# Mutating a minibinder against a Caulobacteraceae terminase

Target, a Caulobacteraceae terminase (possibly a single domain): MEKAFVAQRVAKKLFVTEAAVDGALAEASELMSEMLRARKDVGVSMVFADDAAAKMVEAIKALSEARTAMVAVHNELNEAKLRLGIRAKMGIEPKPASMADTSETTLRQVR

Starting minibinder: MDDDDDDDDDKEEIIKIVMKLAKAAAKVADVAADISDGETSTDDDDITSVIKKFFEVAAALLSLARALLDLLNDDD

A model of the two together, with the target as the first chain:
């Protein structure tokens, strides 16, 4: 099976996971903001004692660590794409270095 | 037959990423469970939504880790 199809499947999963992490971070941050503002809509703010706040911070840290791991996935996928792109450029590149030099020199000389 | 150090380094790097994803998933799920145990009100939609989102993130992280493991198997 071609590595390009597997890498694209990983990229698809990566996008879905990034959306889920971003959504959870947004909701956790909103809940933390409500706790910090001491919103006292009757009895709710006292439910979030120091233990609850500490657990939310641990969750945010774990999400941040997941994001760092997902950056590493991005790097691995980018390296795989570069390897495939380098092969494609070497096999498909229509402009050898000599053509690039000729085009640049010709434009200057015409002027 | 594992003579190529370069292949081993690539596989080891991916395995490190998978382990980090699994650790993060376990931590997020543990926190979601802790919040759920501390939650005595089932009517608080904001807290319930956060708990659900955390479990969804844990599942997504494990799915991504599985896809990375599939990448290793296809390379085999």
């Amino acid at each position: 099976m071609e590595k390009a199809f597997v890498a694209q499947r990983v990229a698809k999963k990566l996008f879905v996971t990034e959306a889920a992490v971003d959504g959870a971070l947004a909701e956790a941050s909103e809940l933390m903001s409500e706790m910090l503002r001491a919103r006292k809509d009757v009895g709710v703010s006292m439910v979030f004692a120091d233990d609850a706040a500490a657990k939310m911070v641990e969750a945010i840290k774990a999400l941040s660590e997941a994001r760092t791991a997902m950056v590493a996935v991005h790097n691995e996928l980018n390296e795989a794409k570069l390897r495939l792109g380098i092969r494609a450029k070497m096999g498909i590149e229509p402009k050898p270095a000599s053509m690039a030099d000729t085009s640049e020199t010709t434009l200057r000389q015409v002027r | 037959m594992d003579d190529d150090d370069d292949d081993d380094d690539d596989k080891e790097e991916i395995i490190k990423i998978v382990m980090k994803l699994a650790k993060a998933a376990a931590k997020v799920a543990d926190v979601a469970a802790d919040i759920s145990d501390g939650e005595t009100s089932t009517d608080d939609d904001d807290i319930t939504s956060v708990i659900k989102k955390f479990f969804e993130v844990a599942a997504a992280l494990l799915s991504l880790a599985r896809a990375l493991l599939d990448l290793l198997n296809d390379d085999d």

Every structure here, and every gain, loss or tie, is a computed estimate rather than a measurement.

## L64->R and L68->F

Problem: Each mutant is built from the best binder so far, the parent, and compared with it. Binder L64 lies against target K13 and L14, and L68 against target V10 and V73. What do arginine and phenylalanine do here?

Solution: The mutant ranks worse, with no reliable binding mode. Arginine may be repelled by target K13, or phenylalanine may crowd its neighbors.

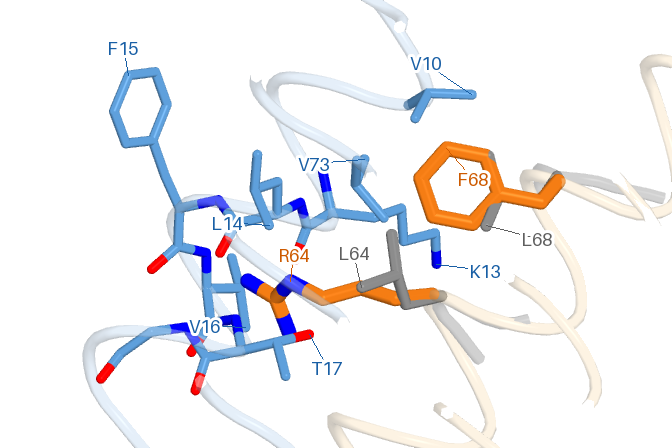
L64->R and L68->F overlaid on the parent's pose near target V10, K13, L14 and V73, with old side chains gray, new ones orange and target residues blue. Throughout, dashed lines are the polar contacts of just the one model drawn; only those that persist from model to model count as bonds in the text.

## D4->E and E13->K

Problem: Binder D4 has no stable contact, while E13 touches the like-charged target E76. How does the pair fare?

Solution: Predicted affinity is lower, and the pose is uncertain. Lysine should complement target E76, so the parent's contacts leave this unexplained.

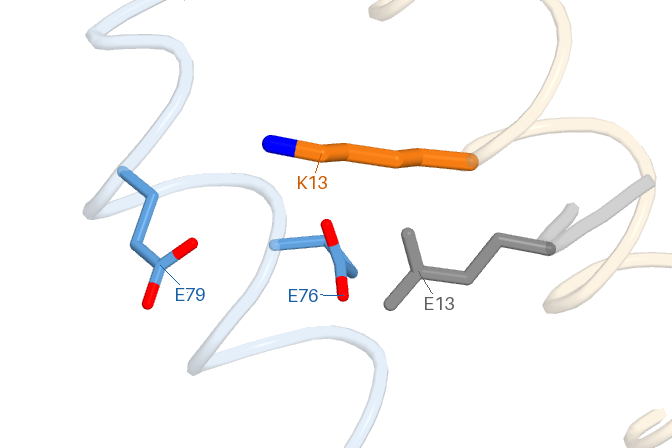
E13->K with target E76 and E79.

## I47->L, S49->A and L64->I

Problem: Binder I47 touches target F48, S49 grazes target E27, and L64 meets target K13 and L14. Do these small changes matter?

Solution: They are expected to hurt, and no dependable pose emerges. Isoleucine, branched near the backbone, may fit position 64 poorly, though any of the three could be responsible.

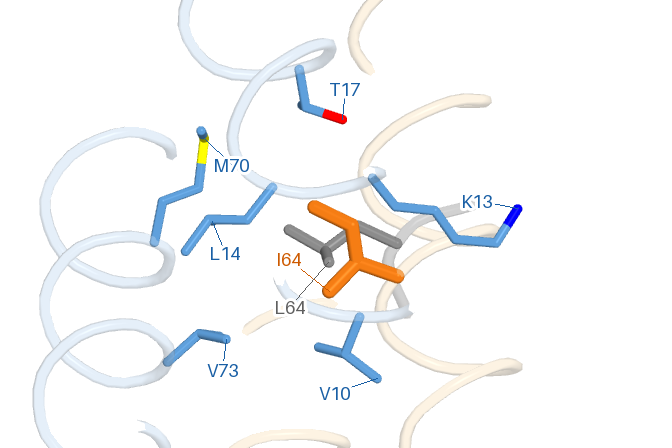
L64->I with target K13, L14 and T17.

## D44->E, V50->I and L71->I

Problem: Binder D44 is a loop residue without a lasting partner, V50 rests on target E27 and L31, and L71 on target V6. What follows?

Solution: Computed binding goes down, with the binder's placement unclear. The hydrophobic contacts may be sensitive to shape, but no single cause stands out.

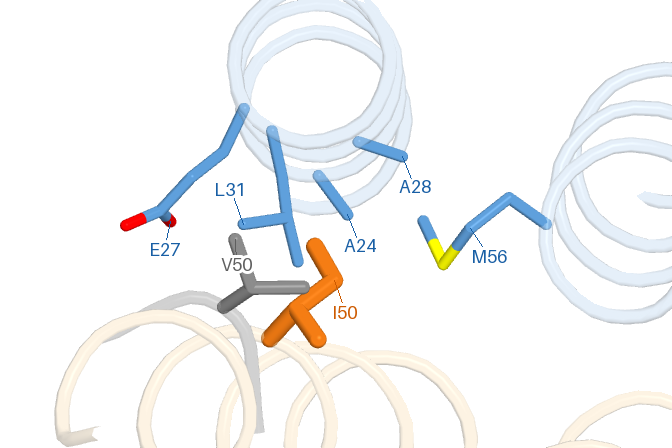
V50->I with target E27, L31 and M56.

## I17->T and D75->N

Problem: Binder I17 covers target A72, V73 and E76, and D75 forms a salt bridge with target K3. What do threonine and asparagine change?

Solution: The ranking barely moves, and the parent stays. T17 still touches target A72 and V73, while N75 gives up the bridge, suggesting that it is dispensable here.

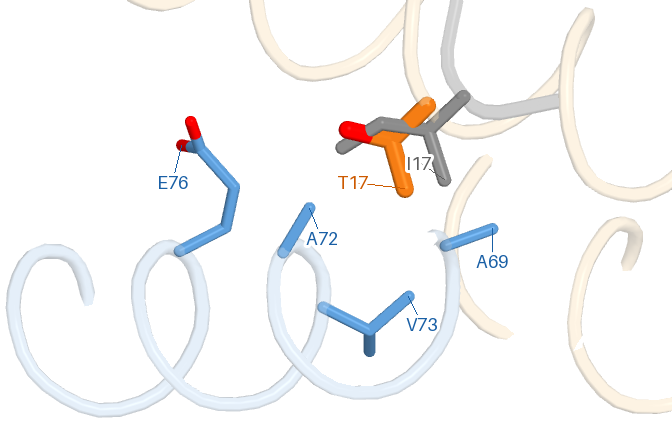
I17->T with target A72, V73 and E76.

## S49->R

Problem: Binder S49 only brushes target E27. What does a long, positive side chain do?

Solution: Predicted affinity is about level, so the mutation is not kept. R49 forms a salt bridge with target E27, but binder E13 and V31 lose contacts, perhaps offsetting it.

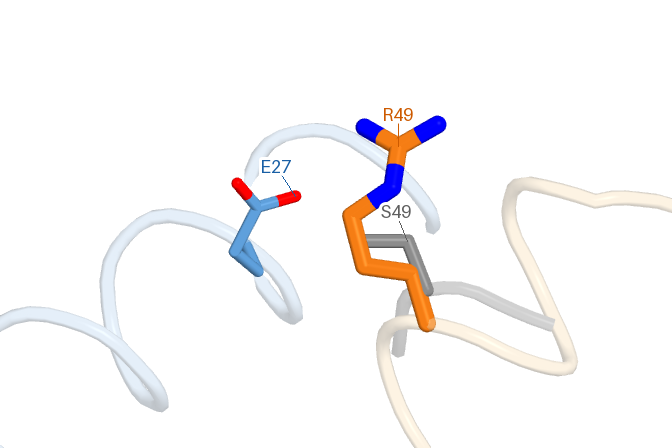
S49->R with target E27.

## L64->D and D74->E

Problem: Binder L64 sits against target K13 and L14, and D74 hardly reaches target V6. How do these acidic replacements fare?

Solution: The result is a predicted loss, without a trustworthy pose. Despite the nearby target K13, aspartate probably cannot replace leucine's hydrophobic packing.

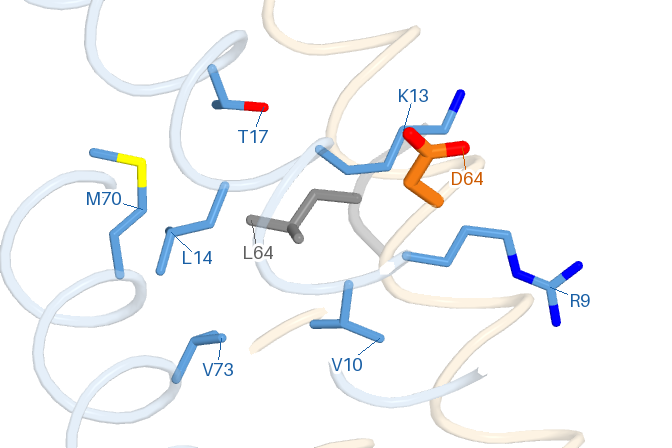
L64->D overlaid on the parent's pose, with target V10, K13 and L14.

## D7->A and F54->M

Problem: Binder D7 has no regular partner, and F54 contacts target A24, A28 and A59. Which way does the ranking move?

Solution: The mutant ranks better and becomes the parent. M54 touches target A59 and L63, and binder K53 gains a salt bridge to target E27. Flexible methionine may settle between the helices more easily than a rigid ring. A7 makes no stable contact but could favor the binder's helix.

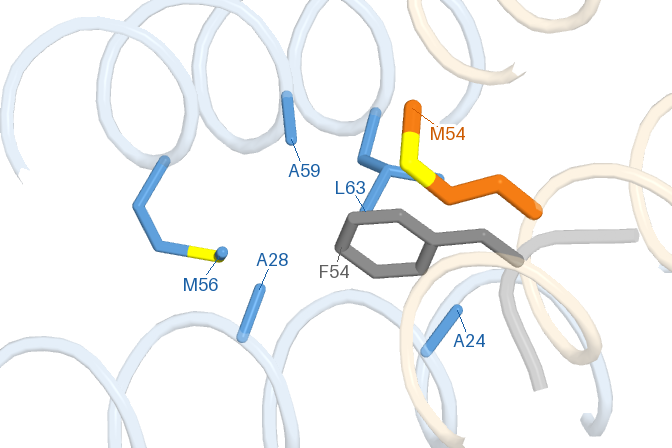
F54->M with target A24, A28, A59 and L63.

## I35->Q and D46->R

Problem: Binder I35 leans on target K55, and D46 touches target L31 near the like-charged E34. What do glutamine and arginine bring?

Solution: Computed binding goes up, and both carry forward. Q35 adds a hydrogen bond to the backbone of target K55. R46 keeps the contact with target L31 and turns likely repulsion from E34 into a salt bridge. Either could explain the gain.

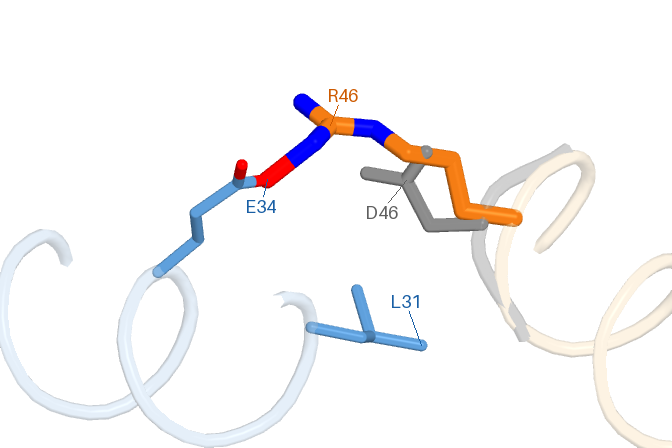
D46->R with target L31 and E34.

## D9->P and A60->Q

Problem: Binder D9, in the first helix, has no steady contact. A60 touches target T17 and hydrogen-bonds to it through the backbone. What happens on replacing both?

Solution: Predicted affinity is lower. Q60 keeps those contacts and P9 makes none, but binder K27 and L68 lose target A62 and V10, respectively. Proline may disturb the helix, or glutamine may crowd a close approach.

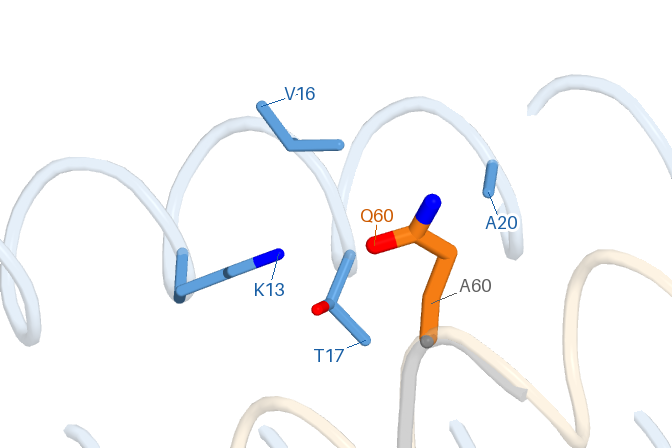
A60->Q with target K13, V16, T17 and A20.

## K53->Y and L64->I

Problem: Binder K53 lies along target A24 and E27, and L64 now meets target K13, L14 and M70. How does this mutant compare?

Solution: It ranks far worse. Y53 keeps its neighbors, but I64 trades target M70 for T17, and binder A60 loses its hydrogen bond. Isoleucine may not reach deeply enough, although removing lysine's charge could also contribute.

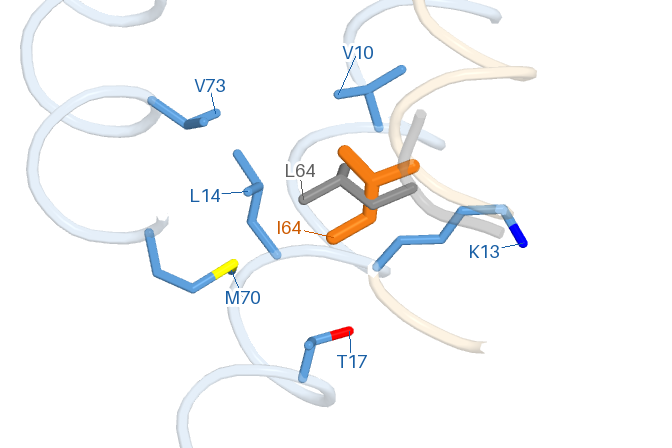
L64->I with target K13, L14, T17 and M70.

## I17->F and L61->A

Problem: Binder I17 contacts target A72, V73 and E76, and L61 contacts target T17 and M70. What if one grows and the other shrinks?

Solution: A large predicted loss follows. F17 misses target V73, while A61 loses target M70 and scarcely reaches T17. Both changes probably weaken the hydrophobic packing.

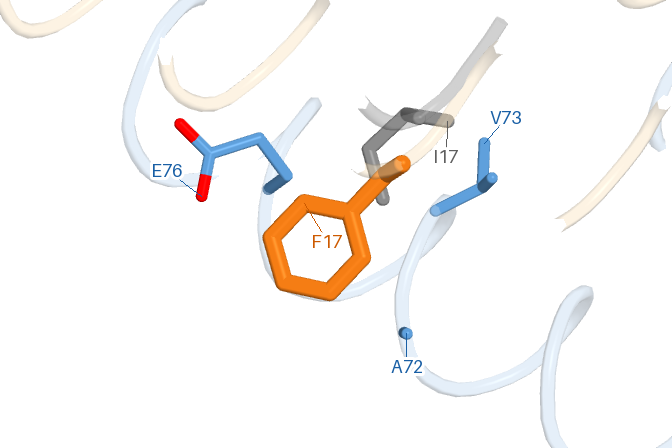
I17->F with target A72, V73 and E76.

## A24->H

Problem: Binder A24 touches target A66. What does a histidine ring do in its place?

Solution: It is expected to help, and joins the parent. H24 spans target E65, A66 and A69. Elsewhere, binder I17 reaches target L77 and binder K20 bridges to target E76, though binder K27 and V28 lose contacts. The ring likely covers surface that alanine leaves open.

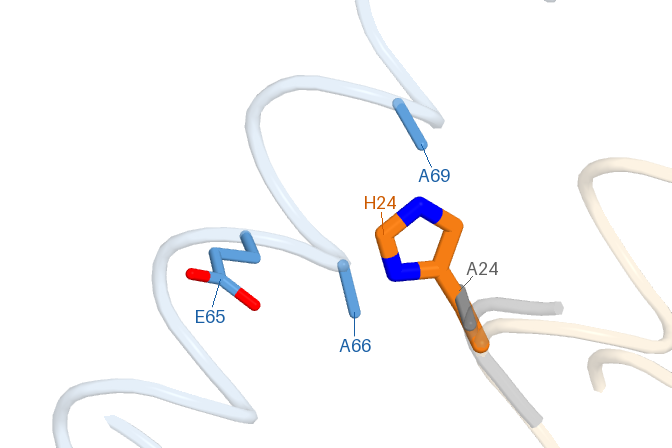
A24->H with target E65, A66 and A69.

## G38->A and L64->F

Problem: Binder G38 has no lasting contact, and L64 touches target K13, L14 and M70. What comes of enlarging both?

Solution: Predicted affinity is higher, making this the new parent. F64 retains leucine's partners and adds target V73 and L77, apparently filling a hydrophobic groove. A38 meets target K55 and may also steady its own helix.

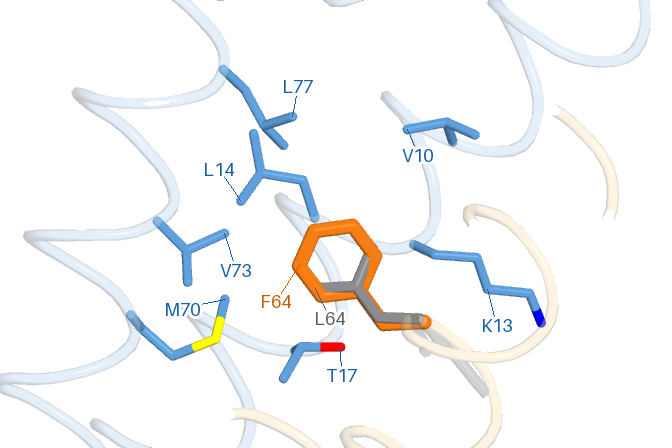
L64->F with target K13, L14, M70, V73 and L77.

## E13->P and F64->V

Problem: Binder E13 now forms a salt bridge with target R83, and F64 touches target K13, L14, M70, V73 and L77. How do proline and valine compare?

Solution: Computed binding goes down sharply. V64 keeps only target K13 and L14, while P13 loses the bridge and barely meets target E76. An underfilled groove and a distorted helix are both plausible causes.

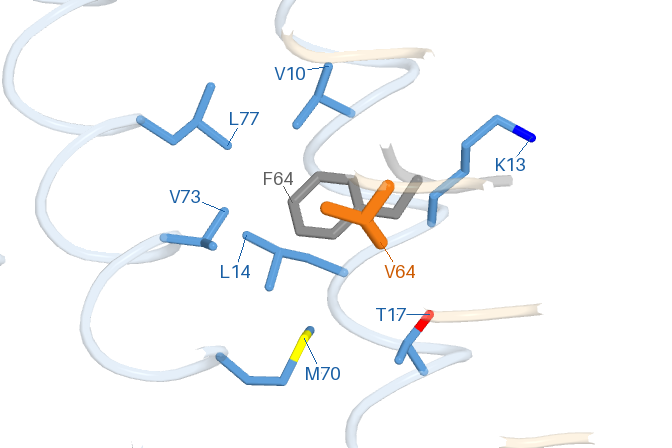
F64->V with target K13, L14, M70, V73 and L77.

## H24->L, V50->R and K53->H

Problem: Binder H24 covers target E65, A66 and A69, and V50 contacts target E27, A28 and M56. K53 touches target A24 and bridges to E27. What is the combined effect?

Solution: The mutant ranks much worse and has no well-defined pose. Arginine may be too large and charged for valine's site, though the other mutations could share the blame.

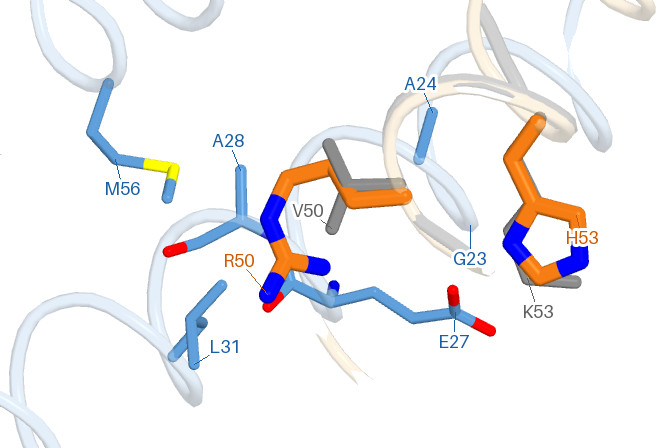
V50->R and K53->H with target A24, E27, A28 and M56.

## H24->N and D34->I

Problem: Binder H24 spans target E65, A66 and A69, while D34 skims target K55. What do asparagine and isoleucine do?

Solution: Predicted affinity is far lower. N24 touches only target A66, and I34 finds no stable partner. Losing the ring's coverage may matter, as may exposing a hydrophobic residue to water.

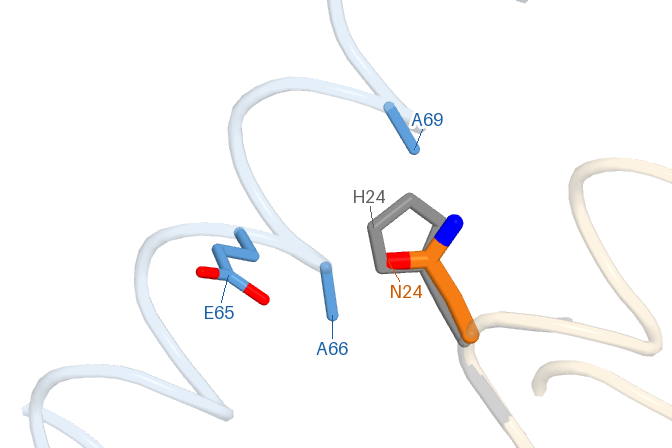
H24->N with target E65, A66 and A69.

## V31->K, D70->E and D74->V

Problem: Binder V31 contacts target E58, A59 and A62. D70 bridges to target R9, and D74 grazes target E2, K3 and V6. How does the trio fare?

Solution: It gives a predicted gain and becomes the parent. K31 bridges to target E58 while still touching A62, E70 preserves the bridge to target R9, and V74 settles against target K3 and V6. Charge pairing and added packing may both contribute.

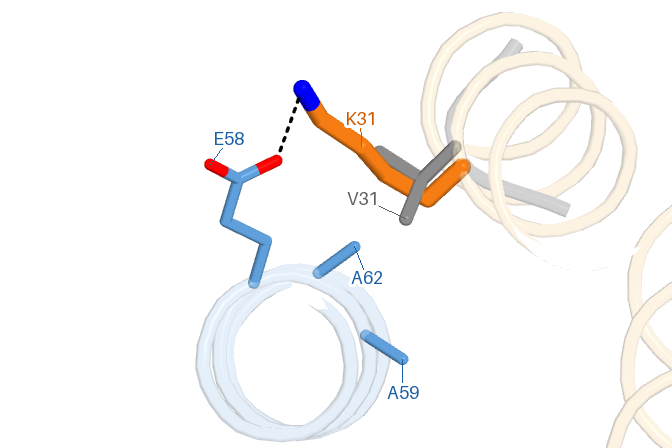
V31->K with target E58, A59 and A62.

## D10->S and K53->L

Problem: Binder D10 touches target L84 and bridges to R83, while K53 touches target A24 and bridges to E27. What happens without these charges?

Solution: Computed binding is essentially unchanged, and the parent stands. S10 hydrogen-bonds to target R83, and L53 still lies against target A24 and E27. These contacts may suffice in place of the salt bridges.

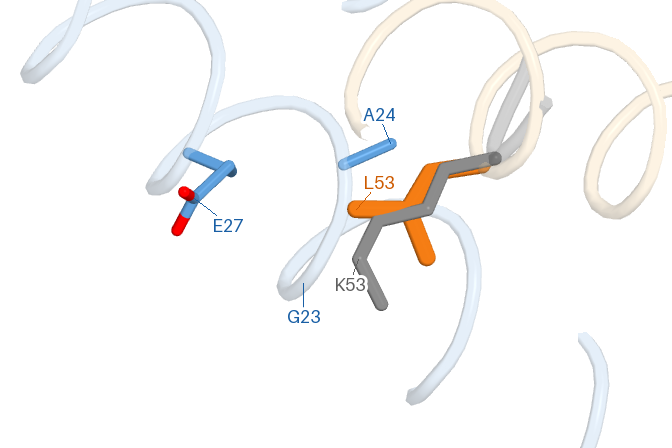
K53->L with target G23, A24 and E27.

## The final design

The best design ranks far better than the start and has a confidently predicted interface. It carries D7->A, A24->H, V31->K, I35->Q, G38->A, D46->R, F54->M, L64->F, D70->E and D74->V.

Final sequence: MDDDDDADDDKEEIIKIVMKLAKHAAKVADKAADQSDAETSTDDDRITSVIKKMFEVAAALLSFARALLELLNVDD

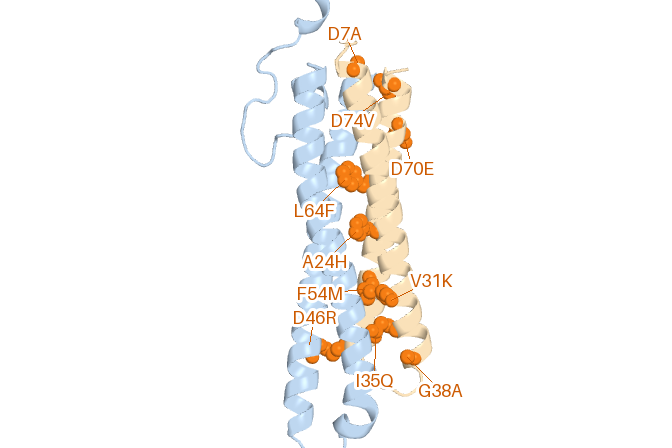
The final complex, with the target pale blue, the binder pale orange and side chains that differ from the start as orange spheres.

## What this target wants

The predictions favor a hydrophobic strip along the binder's second helix: V50 against target L31 and M56, M54 against target A59 and L63, L61 against target M70, and F64 reaching from target L14 to V73 and L77. Binder L68, L71 and V74 extend it over target V10 and V6. On the first helix, they favor histidine at 24, over target E65, A66 and A69. This is the only gain traced to a single mutation.

Around that strip, the predictions favor complementary polar residues: binder K31 for target E58, R46 for target E34, E70 for target R9, and Q35 for the backbone of target K55. Salt bridges alone are no guarantee, since mutants that add one at binder position 49 or remove them at 10, 53 and 75 rank about level.

The predicted losses, all from combined mutations, argue against charged or beta-branched residues at binder position 64, shrinking L61, replacing V50 or H24, and placing proline in the first helix.